# Designing a minibinder for an HPr domain-containing protein

The target is an HPr domain-containing protein from Eubacteriales.

Target sequence: MTFYVKLNEINDVYKLVETLLAFNGEVDMTSGRYTVDGRSILGIFSLDLRKPVKVTLHKGQGEDADKGMDALMEKLKPFLCDPE

Starting binder sequence: SIRALKKALEFLQQVNPSIKILQVIIDDIKSFLKDNPEIFSKEIRDSSIKELESIAVYLEIHGNSKKVRKDLIEILKNLIENA

A model of the two together, with the target as the first chain:
Amino acid sequence: MTFYVKLNEINDVYKLVETLLAFNGEVDMTSGRYTVDGRSILGIFSLDLRKPVKVTLHKGQGEDADKGMDALMEKLKPFLCDPE
Amino acid sequence: SIRALKKALEFLQQVNPSIKILQVIIDDIKSFLKDNPEIFSKEIRDSSIKELESIAVYLEIHGNSKKVRKDLIEILKNLIENA
Repeated sequence: MTFYVKLNEINDVYKLVETLLAFNGEVDMTSGRYTVDGRSILGIFSLDLRKPVKVTLHKGQGEDADKGMDALMEKLKPFLCDPE
Repeated sequence: SIRALKKALEFLQQVNPSIKILQVIIDDIKSFLKDNPEIFSKEIRDSSIKELESIAVYLEIHGNSKKVRKDLIEILKNLIENA
């Protein structure tokens, strides 16, 4: 699952990471050629945040892999943007 | 890069993070020091990692997010000053 976010303020990074900590799986964030762990605060701060950041979710294993995805995506709505 | 450390300092000065986010930040700073040995002397890296490990244990035992936030701010200021 892939989408783009725009992180305009430092508090956006806090809210995004706090939301993504609940995700069951791996999170990658990509800007240009650089990919970081989307749950790493310093990792995100090393990216070029002037541009939209590509977020890739890799669902985990088990019967609960899809649990809470609707609630997660609802919390992400304020950050969603179009590709460049 | 040092810009990431400066952003983390700004973040901690503006936000009162949850215990979980403070744990993420502690781990991130430790990894940054290990991944960038050319920026800081071995003495600074080793002492900062040891201090961060002590703070992580303190946070786990006591859950005092205010004290940990203050301690992390001081660690980041020292690292940026000595970069």

All structures and binding outcomes here are computed predictions, and none comes from a measurement.

## Helix 2 and the surface around target S40

What verdict describes the predicted effect of the binder mutation V24H on binding?

Decline. On helix 2, V24 only grazes target L21, R39, S40 and I41. Histidine packs against target L21, while binder K20 and I29 pick up contacts with target L21 and L42, respectively. These gains do not explain the decline, though a larger, more polar ring may fit poorly here. The parent sequence, meaning the best design so far, remains the starting one.

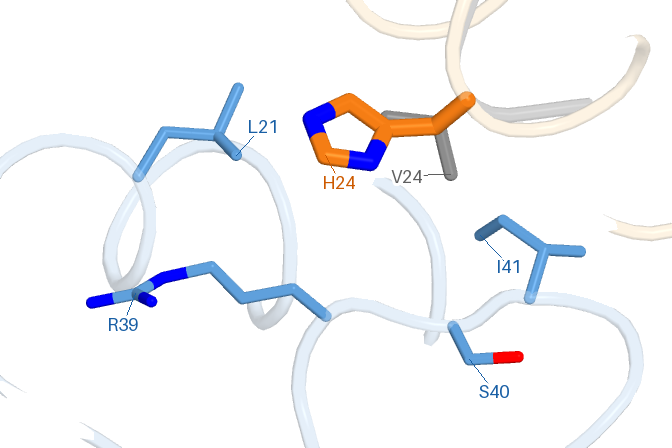
V24H beside target L21, R39, S40 and I41, with the old side chain gray, the new one orange and target residues blue. Only one of the repeated predictions is pictured each time, with dashes for its possible hydrogen bonds; the text goes by what most predictions agree on, which may be fewer bonds.

Does the D28E variant lose or gain affinity relative to the parent sequence?

It is predicted to lose affinity. Binder D28, on helix 2, hydrogen bonds to target S40 and to the backbone of I41 and L42, and packs against S40 and L42. Glutamate keeps the charge and all these contacts, so they leave the loss unexplained. Its extra methylene may make the same arrangement more costly to hold. D28 stays.

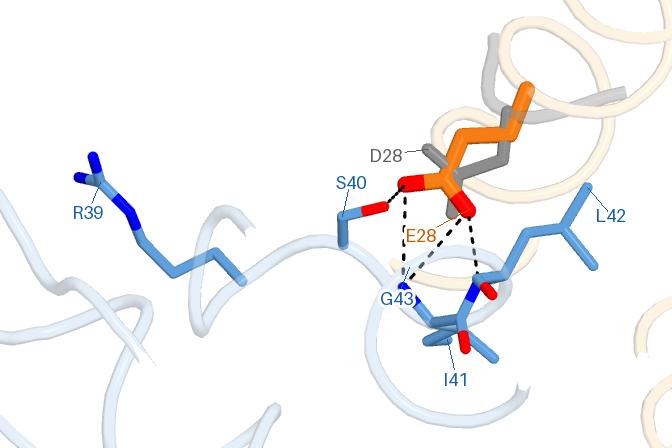
D28E with target R39, S40, I41, L42 and G43.

## Binder helix 1 and position 28

Is complex formation with the target favored or disfavored by R3L?

Neither; predicted binding is about the same. Binder R3, near the start of helix 1, brushes target F45, S46 and L47, and leucine makes no lasting contact with the target. A nonpolar side chain probably offers little where it has nothing to rest against. The mutation is not carried forward.

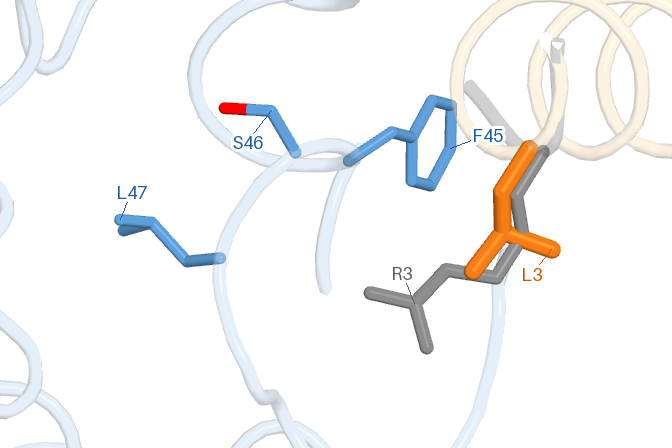
R3L with target F45, S46 and L47.

Where does the D28I variant land relative to the parent sequence?

Far below it in predicted binding. The variant cannot be placed reliably on the target, so its contacts are unknown. Isoleucine has no side-chain oxygen to reproduce the aspartate's hydrogen bonds with target S40, I41 and L42, and it would probably leave those polar groups without a partner. D28 is kept.

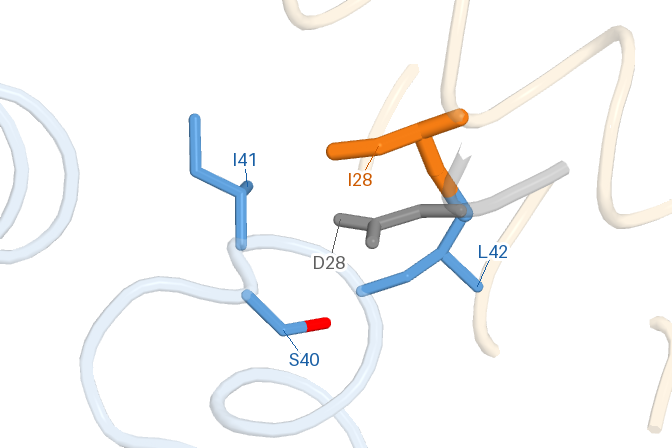
D28I with target S40, I41 and L42.

What effect is Q14L expected to have on binding?

None, or close to it. Binder Q14, at the end of helix 1, lies just within reach of target I10, and leucine is equally peripheral. Having a hydrophobic neighbor seems to be of little use when the side chains hardly meet. The parent sequence is unchanged.

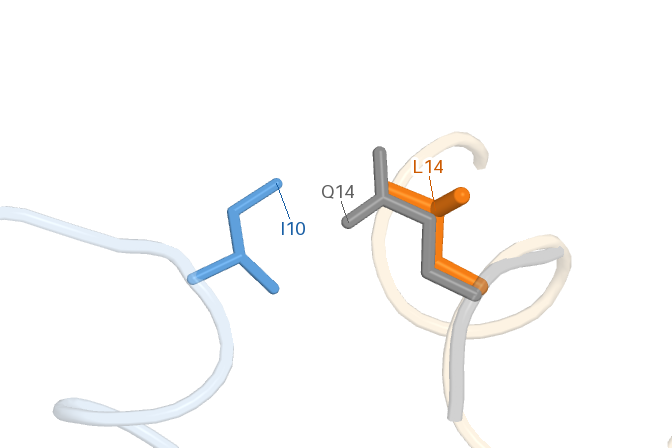
Q14L with target I10.

Would you expect the D28W variant to lose or gain affinity?

It loses a great deal of predicted affinity, and no dependable bound arrangement emerges. Aspartate presents a compact carboxylate to target S40 and the backbone of I41 and L42. Tryptophan's bulky indole cannot accept hydrogen bonds in the same way and may also crowd the site. The mutation is dropped.

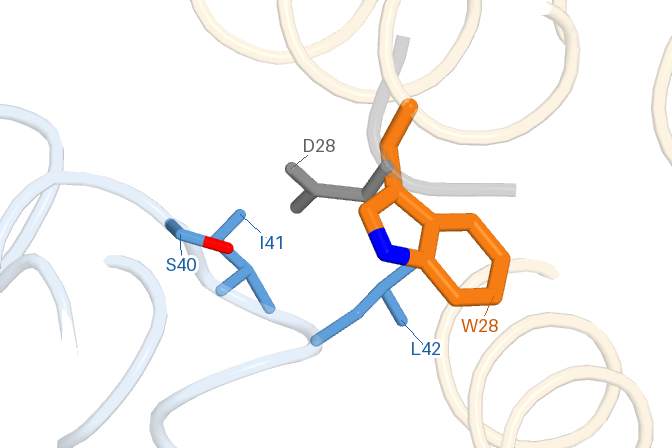
D28W with target S40, I41 and L42.

Does A8R favor or disfavor formation of the complex?

It strongly disfavors it in the prediction. Binder A8, on helix 1, makes only glancing contact with target L42 and F45, yet with arginine the binder's placement becomes uncertain. Alanine may occupy a tight, nonpolar space that cannot take a long, charged side chain. Light contact does not always mean room to grow, and A8 stays.

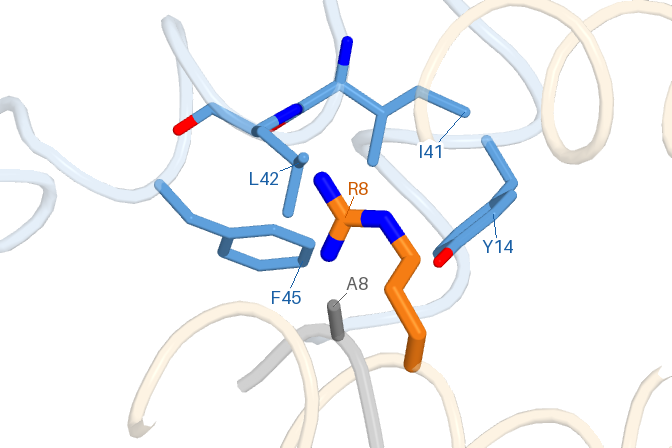
A8R with target Y14, I41, L42 and F45.

Where does D28H stand against the parent sequence?

Far below it in computed binding, with no trustworthy model of the complex. Histidine can form hydrogen bonds, but its mostly neutral ring differs from aspartate in both shape and charge. Polarity alone therefore seems insufficient to replace the bonds from binder D28 to target S40, I41 and L42. The aspartate remains.

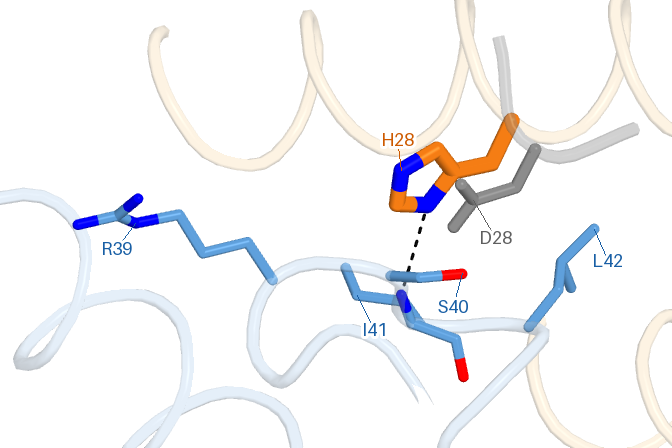
D28H with target R39, S40, I41 and L42.

## Binder helix 1 and the adjoining loop

Which word sums up the predicted binding consequence of F11Y?

Decline, and a large one. Binder F11, on helix 1, rests against target I10, Y14 and F45, a largely hydrophobic patch. Tyrosine adds only a hydroxyl, but the variant has no reliable bound position. One plausible reason is that the hydroxyl would be buried without a hydrogen-bonding partner. The mutation is set aside.

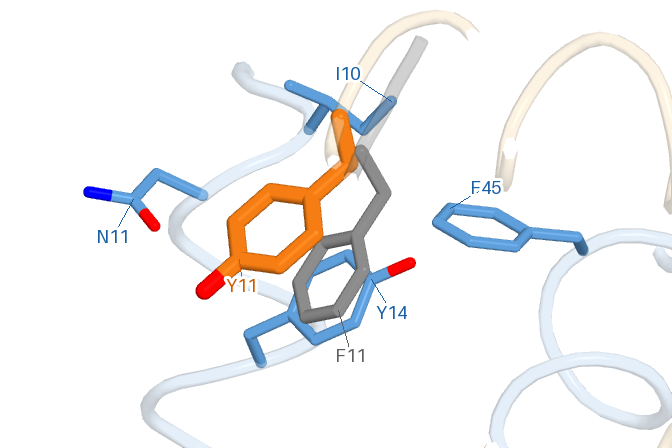
F11Y with target I10, N11, Y14 and F45.

Can you tell whether F11W loses or gains affinity relative to the parent sequence?

It is predicted to lose heavily. Tryptophan keeps the contacts with target I10, Y14 and F45, reaches I41 and hydrogen bonds to the I10 backbone. Binder V24 and I25 gain contacts with target I41 and L42, respectively, but binder V15 loses its packing on target Y14. The larger ring may force its neighbors into a poorer fit. The parent sequence stands.

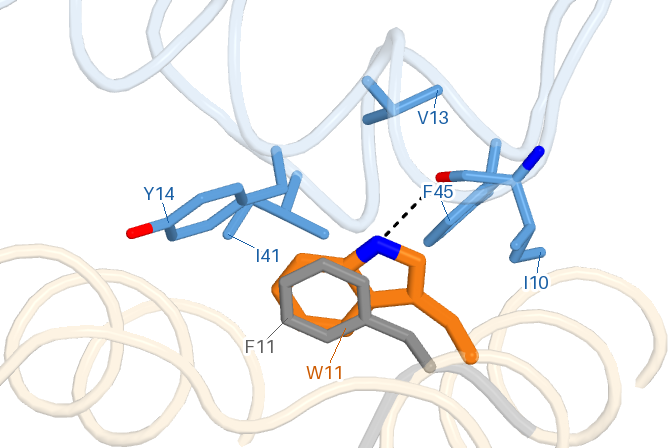
F11W with target I10, V13, Y14, I41 and F45.

Is complex formation favored or disfavored by Q14E?

Favored, according to the prediction. Like glutamine, glutamate at the end of binder helix 1 only skims target I10, while binder I21 gains packing against target I41. The local contacts do not explain the improvement. Since leucine here makes no clear difference, the negative charge may be what helps. Q14E joins the parent sequence for the next step.

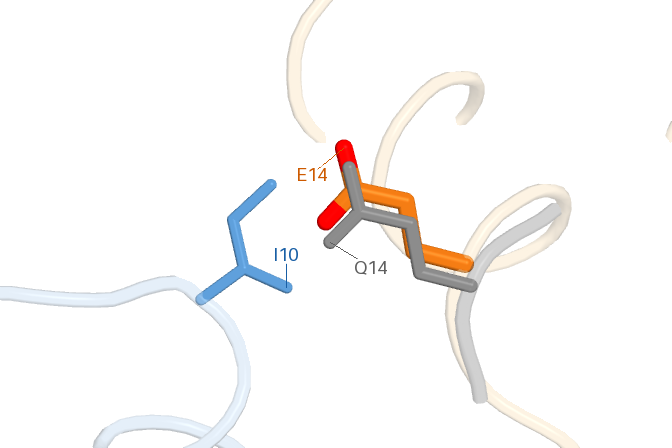
Q14E with target I10.

Where does K7W land relative to this parent sequence?

Far below it in predicted binding. Binder K7, on helix 1, lies against target F45, and tryptophan touches both F45 and I10. Binder F11 and V24 also gain contact with target I41. However, binder S18 loses its hydrogen bonds with target Y14 and E18. The added bulk may shift the binder enough to disturb that loop residue, so K7 is retained.

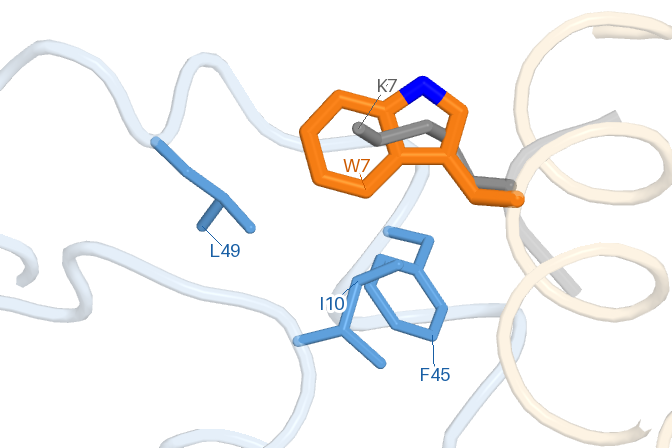
K7W with target I10, F45 and L49.

What verdict captures the modelled effect of S18Y on binding?

Decline, by a wide margin. In the loop between binder helices 1 and 2, S18 makes a backbone hydrogen bond with target Y14 and a hydrogen bond to target E18. Tyrosine trades these for packing against E18. Binder P17 gains contact with target Y14, but binder A4 parts from target S46 and binder I21 from target I41. Serine's short reach probably suits this polar site, and it stays.

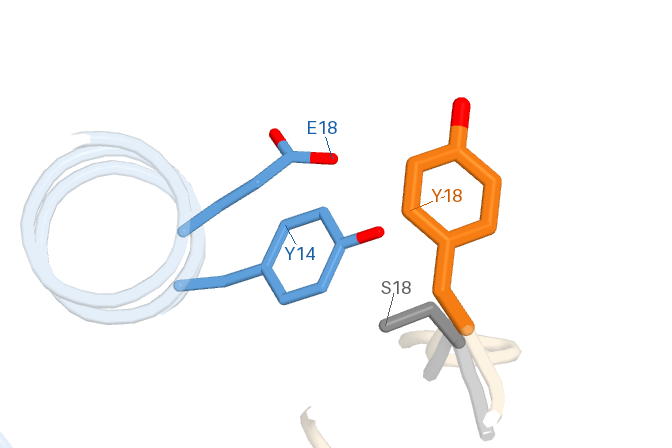
S18Y with target Y14 and E18.

Does the F11I variant lose or gain affinity against the parent sequence?

It loses predicted affinity. Isoleucine preserves the packing against target I10, Y14 and F45 and adds I41. Binder A4, K7 and V24 gain contacts with target L42, I10 and I41, respectively. Meanwhile, binder A4 loses target S46, and binder S18 loses its backbone hydrogen bond with target Y14. A side chain that branches close to the backbone may seat the helix less well. The mutation is not kept.

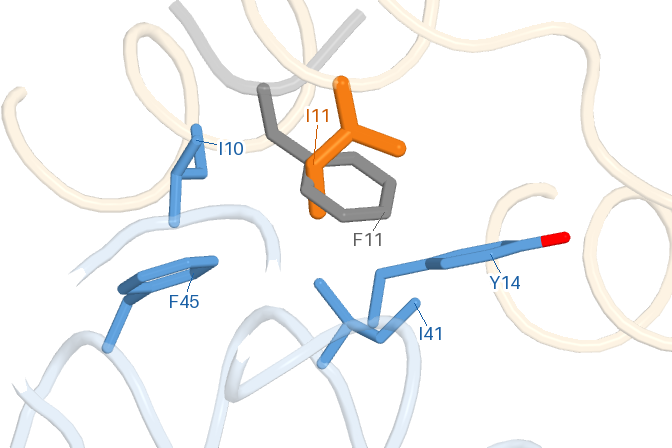
F11I with target I10, Y14, I41 and F45.

Does E10F favor or disfavor association with the target?

It disfavors it in the model. Binder E10, on helix 1, packs against target I10, and phenylalanine does the same, so the contacts offer no explanation. The position may be partly exposed to water, which would suit a charged side chain better than an aromatic ring. E10 remains.

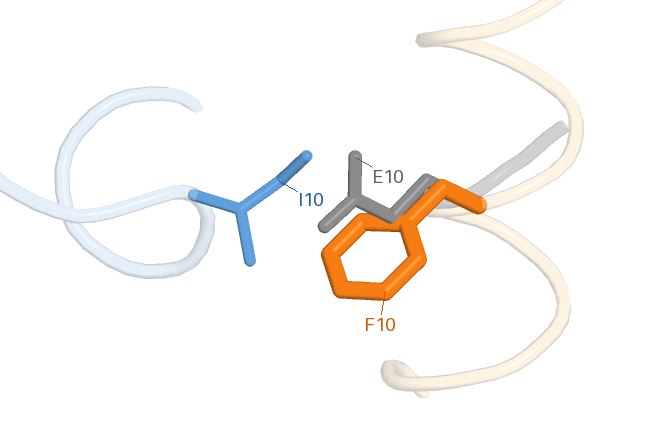
E10F with target I10.

## The nonpolar faces of binder helices 1 and 2

Where does the A4P variant sit relative to the parent sequence?

Above it in predicted binding. Binder A4 packs against target F45 and S46, whereas proline meets L42 and S46, and binder A8 now settles against target L42 too. Proline usually disrupts a helix but is often tolerated in the first turn, where this position lies. Its ring may stiffen the start of helix 1 while supplying nonpolar surface. A4P is carried forward with Q14E.

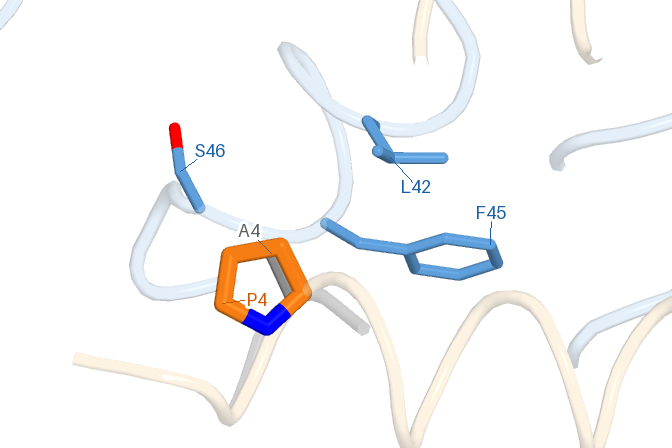
A4P with target L42, F45 and S46.

What is the expected binding consequence of I21E?

Decline, and a steep one. Binder I21, on helix 2, nestles among target Y14, V17, E18, L21 and I41. With glutamate, no bound structure can be trusted. The likely cost is burying a charge on a mostly hydrophobic surface, perhaps with added repulsion from target E18. This step leaves the parent sequence as it is.

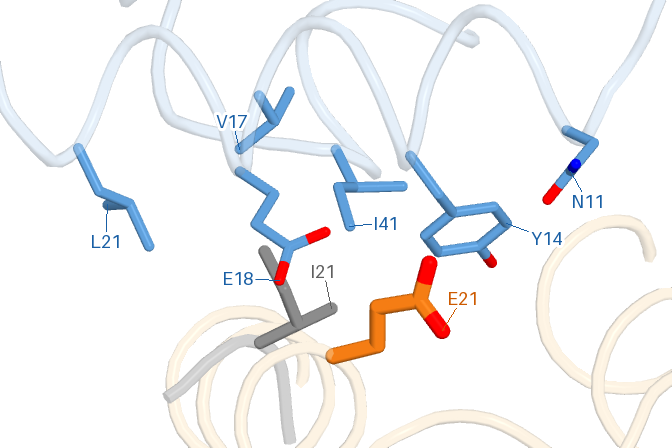
I21E with target N11, Y14, V17, E18, L21 and I41.

Would you say F11L loses or gains affinity relative to the parent sequence?

It gains predicted affinity. Leucine contacts target I10, Y14, I41 and F45, just as phenylalanine does in this parent sequence. Binder P4 gains packing against target F45, while binder A8 loses it against target L42. Leucine may fill the patch more comfortably than the aromatic rings, without isoleucine's branching near the backbone, although the other replacements are tested in earlier parent sequences. F11L is kept.

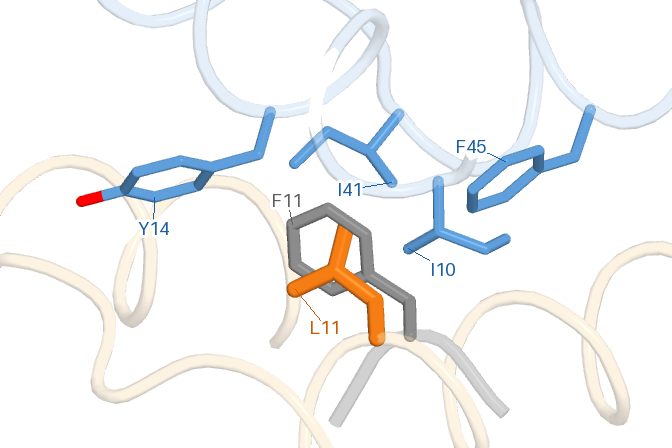
F11L with target I10, Y14, I41 and F45.

## The whole interface

The best design overall is A4P/F11L/Q14E, which is predicted to bind far better than the starting design.

Final binder sequence: SIRPLKKALELLQEVNPSIKILQVIIDDIKSFLKDNPEIFSKEIRDSSIKELESIAVYLEIHGNSKKVRKDLIEILKNLIENA

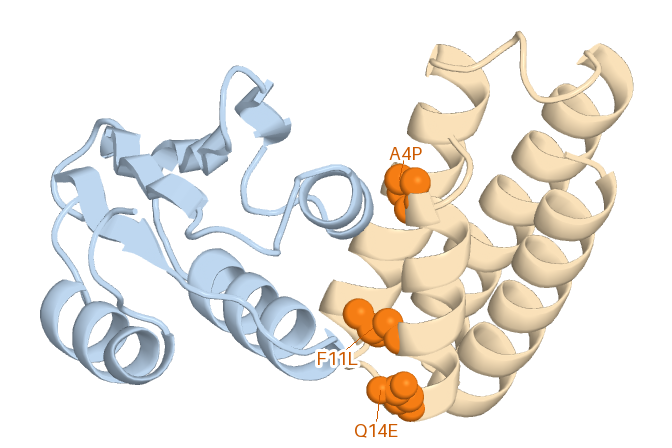
The final complex, with the target pale blue, the binder pale orange and the side chains that differ from the start shown as orange spheres.

The predictions favor a closely fitted hydrophobic center. Leucine is the best residue tried at binder position 11, against target I10, Y14, I41 and F45, and nonpolar I21 suits the surface formed by target Y14, V17, E18 and L21. Proline at binder position 4 covers target L42, F45 and S46. Around these, binder K7, V15, K20, I25 and F32 pack against target F45, Y14, L21, I41 and L42, respectively.

They also favor short polar side chains beside that center: binder D28 for target S40 and the backbone of I41 and L42, and binder S18 for target Y14 and E18. Glutamate is preferred at binder positions 10 and 14, for reasons the contacts leave open. Binder R3 hydrogen bonds to the backbone of target S46 in the final design, though replacing it with leucine in the starting design matters little.

The predictions argue against extra bulk at binder positions 7, 8, 11, 18 and 24, an aromatic ring at 10, a negative charge at 21, and every tested replacement of D28. Several poorer variants gain contacts, so the fit of a side chain and the hydrogen bonds it preserves appear to matter more than how much of the target it touches.